Substitutions in an antibody Fv modelled against a Chloroflexota antitoxin domain

Target, an antitoxin Xre/MbcA/ParS-like toxin-binding domain-containing protein from Chloroflexota: MQIVSNSPPEWISELRARGWANAALTVLDVLEPFGALGAQLLYVTSPTLGVLGWRNPAEGLAQALETPEGIEQIRRWLQDSAEDG

Starting Fv: VH: DVQLQESGPSLVKPSQTLSLTCSVTGDSITSRYWSWIRKFPGNRLEYMGYVMLVGRAKYNPSLKSRISITRDTSKNQYYLDLNSVTTEDTATYYCANRRLRYWGQGTLVTVSA VL: DIVLTQSPATLSVTPGNSVSLSCRASQSVDDYLHWYQQKSHESPRLLIKAASTLMSGIPSRFSGSGSGTDFTLSINSVETEDFGMYFCQQGYSSPYTFGGGTKLEIK

Modelled complex:
């Protein structure tokens, strides 16, 4: 069974609805050169960020930072709402 | 509406640096990724690279040693610098957002002695 | 780099007839395949994003289909303003790449 999905995860949609897509992109772009260290920083801080409702975004961004493909996918999802105008 | 317009010289000599400016209106340059694309004679399109929200750029590896994409947020402009040009760099250059929804009008740059 | 192969290179059609343009990717791009029209002396115009999503303001005679590696742009009942170049572009993996184009011309 193949599932082709271009639907963003719920945390992406929530960030976009709250106006935080560019903040999330900025975090991704800042941490990208650090690779796995950036991912580990987000994993370690994600429980604390959960108090502010950012646990799922932090863990999602951390998972994306583990591969170039993940980074590109998150960029595609976070930019789409602005592009559709 | 987002609008983009390229400006710069139409003629550049070989071995010089090709420098272009894209002026963006209708949106802040810091709110999106912005790119440069070129179209060679014969209708071949090449995605040259883009600048990210934090001002760092990513480049097509075929151009990595020669290309620089930068921006000036106070002027709402971003720039292309292509070093050590040859006649093979003759093309129409376009600025656009990363997802290629909004395009400038294009500017023909001829590299000729 | 992901190579996009467009066929045919030139497609001659009488206005009123329908045509299909092909784009094949050298590896899967999921549905991150976009279609552009470029008329003489104009910038490219985005017609279809994500394989099948018609952009606002584009006539409904344009449609897109496909996923993975094989994609099709269809124009139902071609009109005279549709003649020009058509390019596919993948936004899946950097560096982003374009197909070689299909010229749509009057027969």
């Amino acid at each position: 069974m193949q599932i082709v999905s271009n639907s963003p995860p719920e945390w992406i949609s929530e960030l976009r609805a709250r106006g935080w897509a560019n903040a999330a992109l900025t975090v991704l772009d800042v941490l990208e050169p650090f690779g796995a260290l950036g991912a580990q920083l987000l994993y370690v801080t994600s429980p604390t960020l959960g108090v502010l409702g950012w646990r799922n975004p932090a863990e999602g961004l951390a998972q994306a930072l583990e591969t170039p493909e993940g980074i590109e996918q998150i960029r595609r999802w976070l930019q789409d709402s602005a592009e559709d105008g | 509406d987002v609008q983009l317009q390229e400006s710069g010289p139409s003629l550049v000599k070989p071995s010089q640096t090709l420098s272009l400016t894209c002026s963006v209106t209708g949106d802040s340059i810091t709110s999106r990724y912005w790119s440069w694309i070129r179209k060679f004679p014969g209708n071949r399109l090449e995605y040259m690279g883009y600048v990210m929200l934090v001002g760092r750029a990513k480049y097509n590896p075929s151009l990595k040693s020669r290309i620089s994409i930068t921006r000036d947020t106070s002027k709402n402009q971003y720039y292309l610098d292509l070093n050590s040009v040859t006649t093979e760099d003759t093309a129409t250059y376009y600025c656009a957002n990363r997802r290629l929804r909004y395009w400038g009008q294009g500017t023909l740059v001829t590299v000729s002695a | 780099d992901i190579v996009l192969t467009q066929s045919p290179a030139t497609l001659s059609v009488t206005p009123g007839n329908s045509v299909s343009l092909s784009c094949r990717a050298s590896q899967s791009v999921d549905d991150y395949l976009h279609w552009y029209q470029q008329k003489s002396h104009e910038s490219p115009r985005l017609l279809i994003k994500a394989a099948s999503t018609l952009m606002s303001g584009i006539p409904s005679r344009f449609s897109g289909s496909g996923s993975g590696t094989d994609f099709t742009l269809s124009i139902n009942s071609v009109e005279t303003e549709d003649f020009g170049m058509y390019f596919c572009q993948q936004g899946y993996s950097s560096p982003y790449t374009f197909g070689g184009g299909t010229k749509l011309e009057i027969k």

The site was mostly helical, spanning target residues N22 to P33 and E72 to E83, with loop residues at its edges. Heavy-chain CDR-H1 and CDR-H2 faced the first stretch and R75, while CDR-H3 and the light chain met the second. Binder residues carry the prefix H: or L:, target residues carry none, and numbering is sequential along each chain. All structures and effects described here were predicted by modelling, and none was tested experimentally. Each variant was built on and compared with the baseline, the best design up to that point.

Variant 1. H:M52→L altered a CDR-H2 methionine that lay against D29. Given this substitution, the variant was expected to bind more tightly than the starting design, and it became the baseline. The leucine packed against R75 as well as D29, and H:L53 gained a backbone hydrogen bond to D29, although H:V54 lost contact with T26. A compact, branched side chain probably fitted better between the two charged residues.

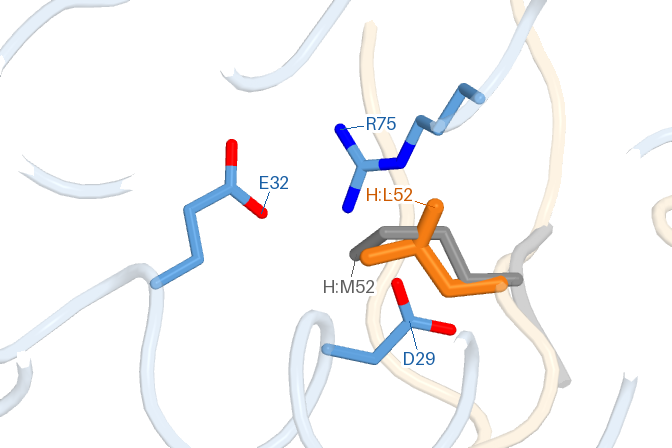
H:M52→L beside D29, E32 and R75, with the old side chain in gray, the new one in orange and target residues in blue. The close-ups each come from a single predicted structure, whose polar contacts are dashed; a bond that most other predictions lack is treated as absent in the text.

Variant 2. H:S31→R/H:R98→G/L:Y32→F changed three loops. H:S31 had hydrogen-bonded to N22 through its backbone. H:R98 had formed a salt bridge with E72 and had packed against and hydrogen-bonded to Q79, while L:Y32 had bonded to Q73 and rested on R76. The variant was rated as probably indistinguishable from the baseline in affinity and was not kept. The backbone bond to N22 and the ring contact with R76 survived, but the bonds made by H:R98 and the tyrosine hydroxyl disappeared. New interactions, including a salt bridge from H:R32 to D80, may have offset these losses.

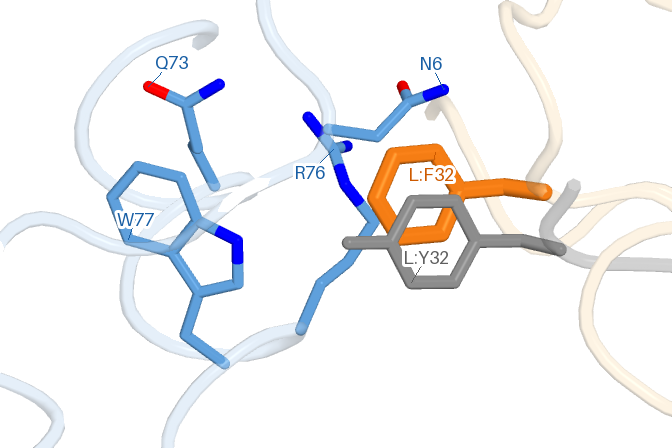
L:Y32→F with N6, Q73, R76 and W77.

Variant 3. L:Y92→I replaced a CDR-L3 tyrosine that packed on R76 and hydrogen-bonded to it through the backbone. According to the structural model, binding was essentially unaffected, and the baseline stood. Isoleucine kept the bond but not the packing. L:G91 gained a backbone bond to R76, and H:R99 bonded to that residue's main chain. The aromatic ring thus appeared dispensable.

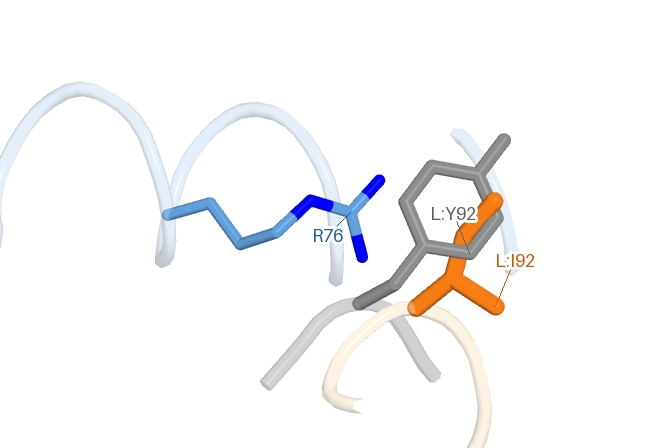
L:Y92→I next to R76.

Variant 4. H:R32→I/H:Y33→E/L:Y92→W involved an arginine that grazed A82 and E83, a tyrosine that packed against and hydrogen-bonded to D29 and R75, and the light-chain tyrosine on R76. Predicted binding deteriorated, and the variant was discarded. H:I32 made no stable contact, and L:W92 preserved the tyrosine's interactions. H:E33 formed a salt bridge with R75 and a hydrogen bond to Q79, but placed a negative charge beside D29. The backbone bonds of H:S31 and H:L53 were also lost. Repulsion from D29 and removal of the ring were plausible causes, though neither was isolated.

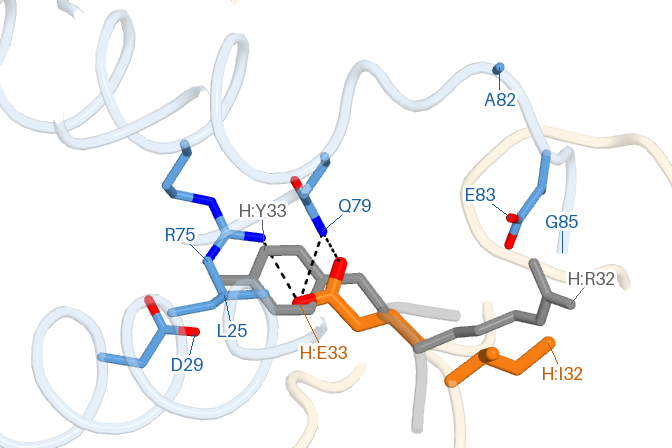
H:Y33→E/H:R32→I with nearby target residues including D29, R75, Q79 and E83.

Variant 5. H:L52→W enlarged the leucine that sat against D29 and R75. With this substitution, the variant was expected to fall far short of the baseline in binding and was dropped. The Fv shifted on the target, and tryptophan packed on L25 and D29. H:Y33 left D29 for N22 and E83, while H:S31 lost its bond to N22. The indole was probably too bulky for the leucine's space and displaced its neighbours.

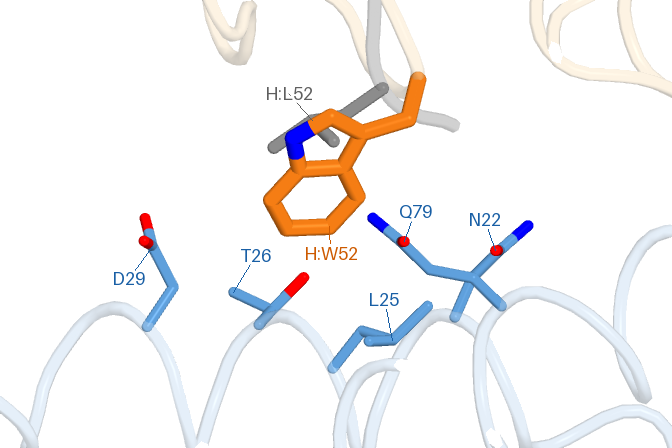
H:L52→W near N22, L25, T26 and D29, with the earlier binder overlaid on the variant's pose.

Variant 6. H:R99→Q/L:G91→D/L:Y92→I changed both third CDRs. In the baseline, H:R99 had packed on Q79 and E83, bonded to the Q79 backbone and formed a salt bridge with D84. L:G91 had only brushed E72 and R76, and L:Y92 had its ring contact and backbone bond with R76. The variant was rated a probably tighter binder, and all three substitutions entered the baseline. H:Q99 retained the packing without the arginine's polar bonds, and H:N97 lost a hydrogen bond to E83. L:D91 and L:I92 both bonded to R76 through their backbones. An acidic residue near R76 may have helped, although no salt bridge was seen. Because L:Y92→I alone had been neutral, the gain probably required at least one of the other substitutions, but the contacts did not show which.

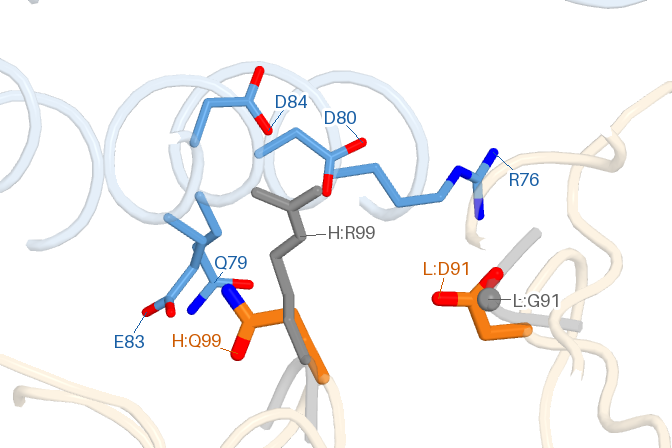
H:R99→Q/L:G91→D with R76, Q79, D80, E83 and D84.

Variant 7. H:Y33→W/L:D31→E/L:S94→K replaced the tyrosine spanning D29, R75 and Q79, an aspartate hydrogen-bonded to S5, and a serine at the fringe of E72. The model indicated a large decrease in binding, and the variant was set aside. It could not be placed reliably on the target, so no new contacts could be assigned. Tryptophan is larger than tyrosine and lacks its hydroxyl, which made H:Y33→W a plausible but unproven cause.

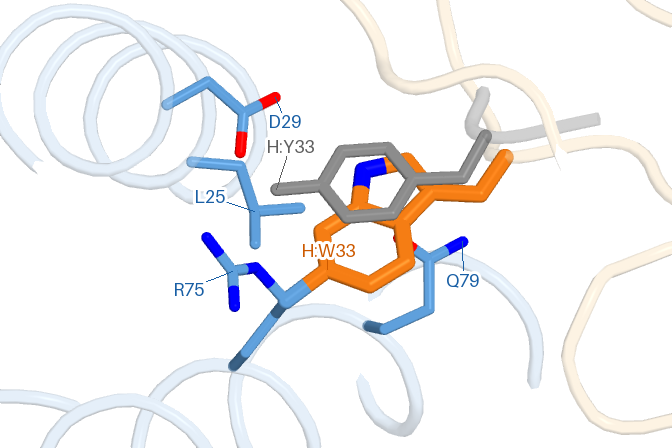
H:Y33→W with L25, D29, R75 and Q79.

Variant 8. H:Y50→W altered a tyrosine in only marginal contact with E72 and R75. Computed binding weakened, leaving the baseline unchanged. Tryptophan packed on R75, but H:L52 no longer did. The larger ring apparently competed with the leucine, trading an existing contact for a less favorable one.

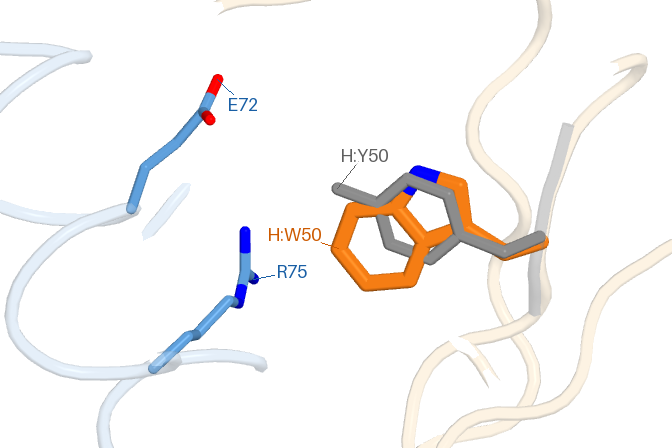
H:Y50→W beside E72 and R75.

Variant 9. L:Y32→R replaced the tyrosine that hydrogen-bonded to Q73 and lay against Q73 and R76. The resulting variant was expected to roughly equal the baseline in binding and was not adopted. Arginine still packed on R76 and reached D80 to form a salt bridge. It also gave up Q73 and brought a positive charge close to R76, so gains and losses probably cancelled.

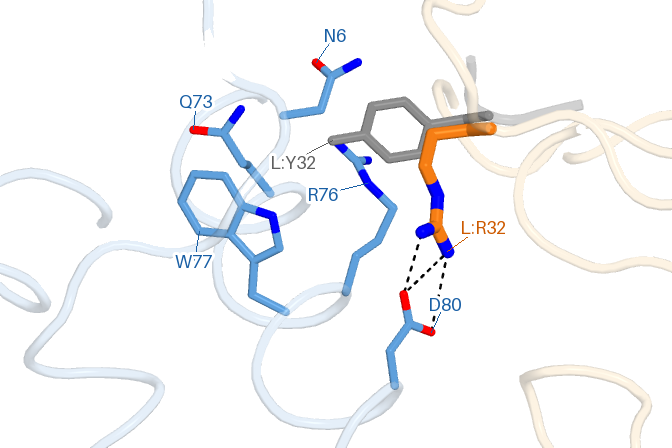
L:Y32→R with Q73, R76, W77 and D80.

Variant 10. H:Y33→P/H:Y50→F/H:R56→K changed the tyrosine bonded to D29 and R75 and the tyrosine bordering E72 and R75. It also replaced an arginine near R75 that paired with E32, bonded to the D29 backbone and packed on P33. The variant was judged likely to bind far more loosely and was rejected. No dependable complex was obtained. Proline could supply neither the reach nor the hydroxyl of H:Y33, and lysine offers fewer hydrogen-bond donors than arginine, but their effects could not be separated from each other or from H:Y50→F.

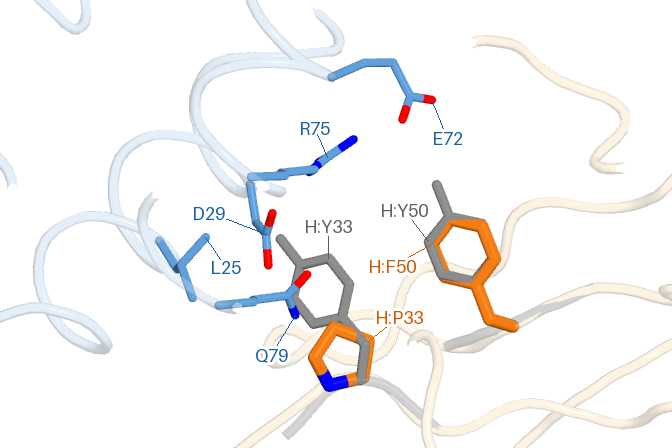
H:Y33→P/H:Y50→F near D29, E72, R75 and Q79, with the variant overlaid on the earlier design's pose.

Variant 11. H:Y33→L/H:L52→T/L:Y32→F altered two residues that packed on D29 and R75, along with the light-chain tyrosine on Q73 and R76. According to the model, binding decreased sharply, and the baseline was retained. The variant's position on the target was too uncertain to interpret. L:Y32→F had been tolerated within variant 2, so the smaller heavy-chain side chains were the likelier cause.

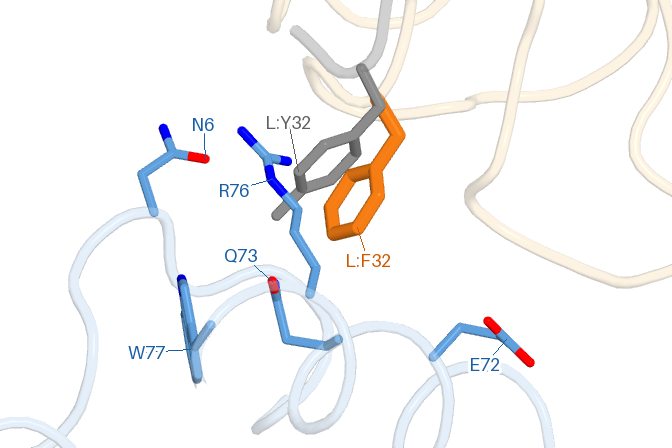
L:Y32→F with E72, Q73, R76 and W77.

Variant 12. L:D30→E lengthened an aspartate that lightly touched V4 and N6. Predicted binding held steady, and the substitution was not carried forward. Glutamate made no persistent contact, consistent with a peripheral position that contributed little with either acidic residue.

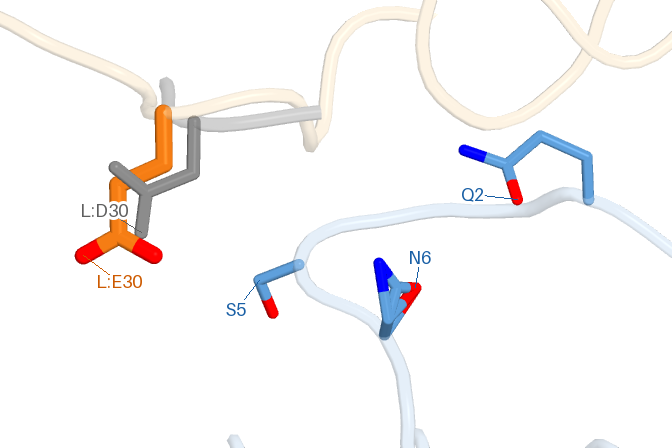
L:D30→E near Q2, S5 and N6.

Variant 13. H:Y50→N shortened the tyrosine at the edge of E72 and R75. The variant was expected to bind less well than the baseline and was discarded. Asparagine had no lasting contact with the target, and H:R98 lost its hydrogen bond to Q79, although H:V54 regained T26. Since both a larger and a smaller residue had fared worse, tyrosine probably helped to position its neighbours despite making little direct contact.

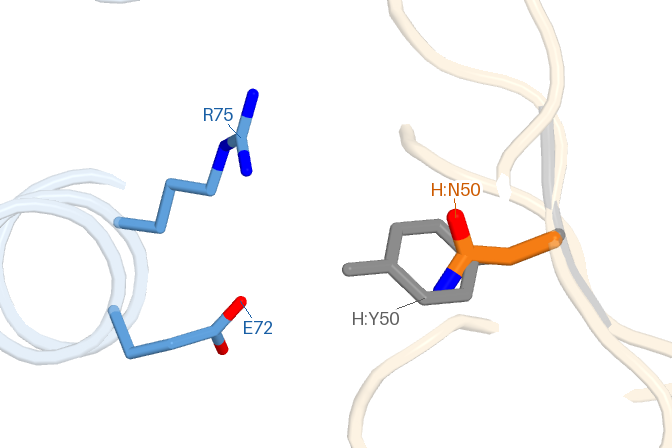
H:Y50→N beside E72 and R75.

Variant 14. H:S31→Q/H:L53→E/L:D30→T replaced the serine whose backbone bonded to N22 and the aspartate near V4 and N6. It also replaced a leucine that packed on N22 and L25 and made a backbone bond to D29. The variant was rated as probably a much weaker binder and was not kept. Modelling gave no trustworthy binding orientation. A carboxylate against hydrophobic L25 and close to acidic D29 would be unfavorable, although H:L53→E was never examined alone.

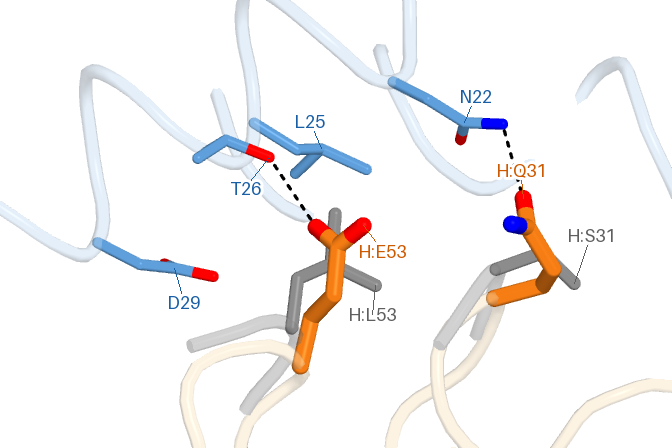
H:L53→E/H:S31→Q with N22, L25, T26 and D29.

Variant 15. H:L52→K introduced a charge in place of the leucine against D29 and R75. The model indicated decreased binding, and leucine was retained. Lysine packed on D29 and formed a salt bridge with E32, but lay close to the like charge of R75. H:R56 and H:K58 both lost their salt bridges to E32, with H:K58 turning to E72. The added charge seemed to compete for an acid that already had partners.

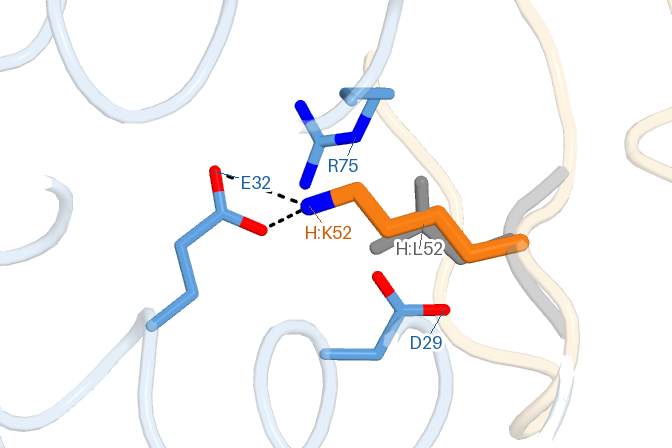
H:L52→K with D29, E32 and R75.

The best design was variant 6, which differed from the start by H:M52→L/H:R99→Q/L:G91→D/L:Y92→I. It was predicted to bind far better than the starting Fv, with moderate confidence in the modelled interface.

Final Fv: VH: DVQLQESGPSLVKPSQTLSLTCSVTGDSITSRYWSWIRKFPGNRLEYMGYVLLVGRAKYNPSLKSRISITRDTSKNQYYLDLNSVTTEDTATYYCANRQLRYWGQGTLVTVSA VL: DIVLTQSPATLSVTPGNSVSLSCRASQSVDDYLHWYQQKSHESPRLLIKAASTLMSGIPSRFSGSGSGTDFTLSINSVETEDFGMYFCQQDISSPYTFGGGTKLEIK

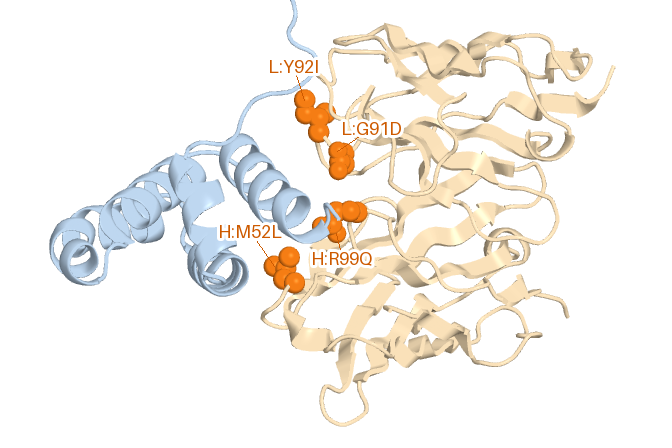
The whole final complex, with the target in pale blue, the binder in pale orange and side chains that differ from the start as orange spheres.

Overall, the predictions favored a close, uncharged fit against D29 and R75. Leucine at H:52 outperformed methionine, tryptophan and lysine, and tyrosine at H:50 outperformed tryptophan and asparagine. Tyrosine at H:33 provided both packing and hydrogen bonds, and every variant lacking it fared worse, though all carried other substitutions. Around this centre, the favored design kept hydrophobic H:L53 on N22 and L25, basic H:R56 and H:K58 on E32, H:R98 on Q79, and tyrosines L:Y32 and L:Y96 on Q73 and E72. Backbone bonds from L:D91 and L:I92 held R76, with neutral H:Q99 against Q79 and E83, a set favored as a combination. L:30, L:32 and L:92 each tolerated a single substitution. The predictions argued against extra bulk at H:50 or H:52, a small residue at H:50, positive charge at H:52 and, less certainly, acidic residues near D29.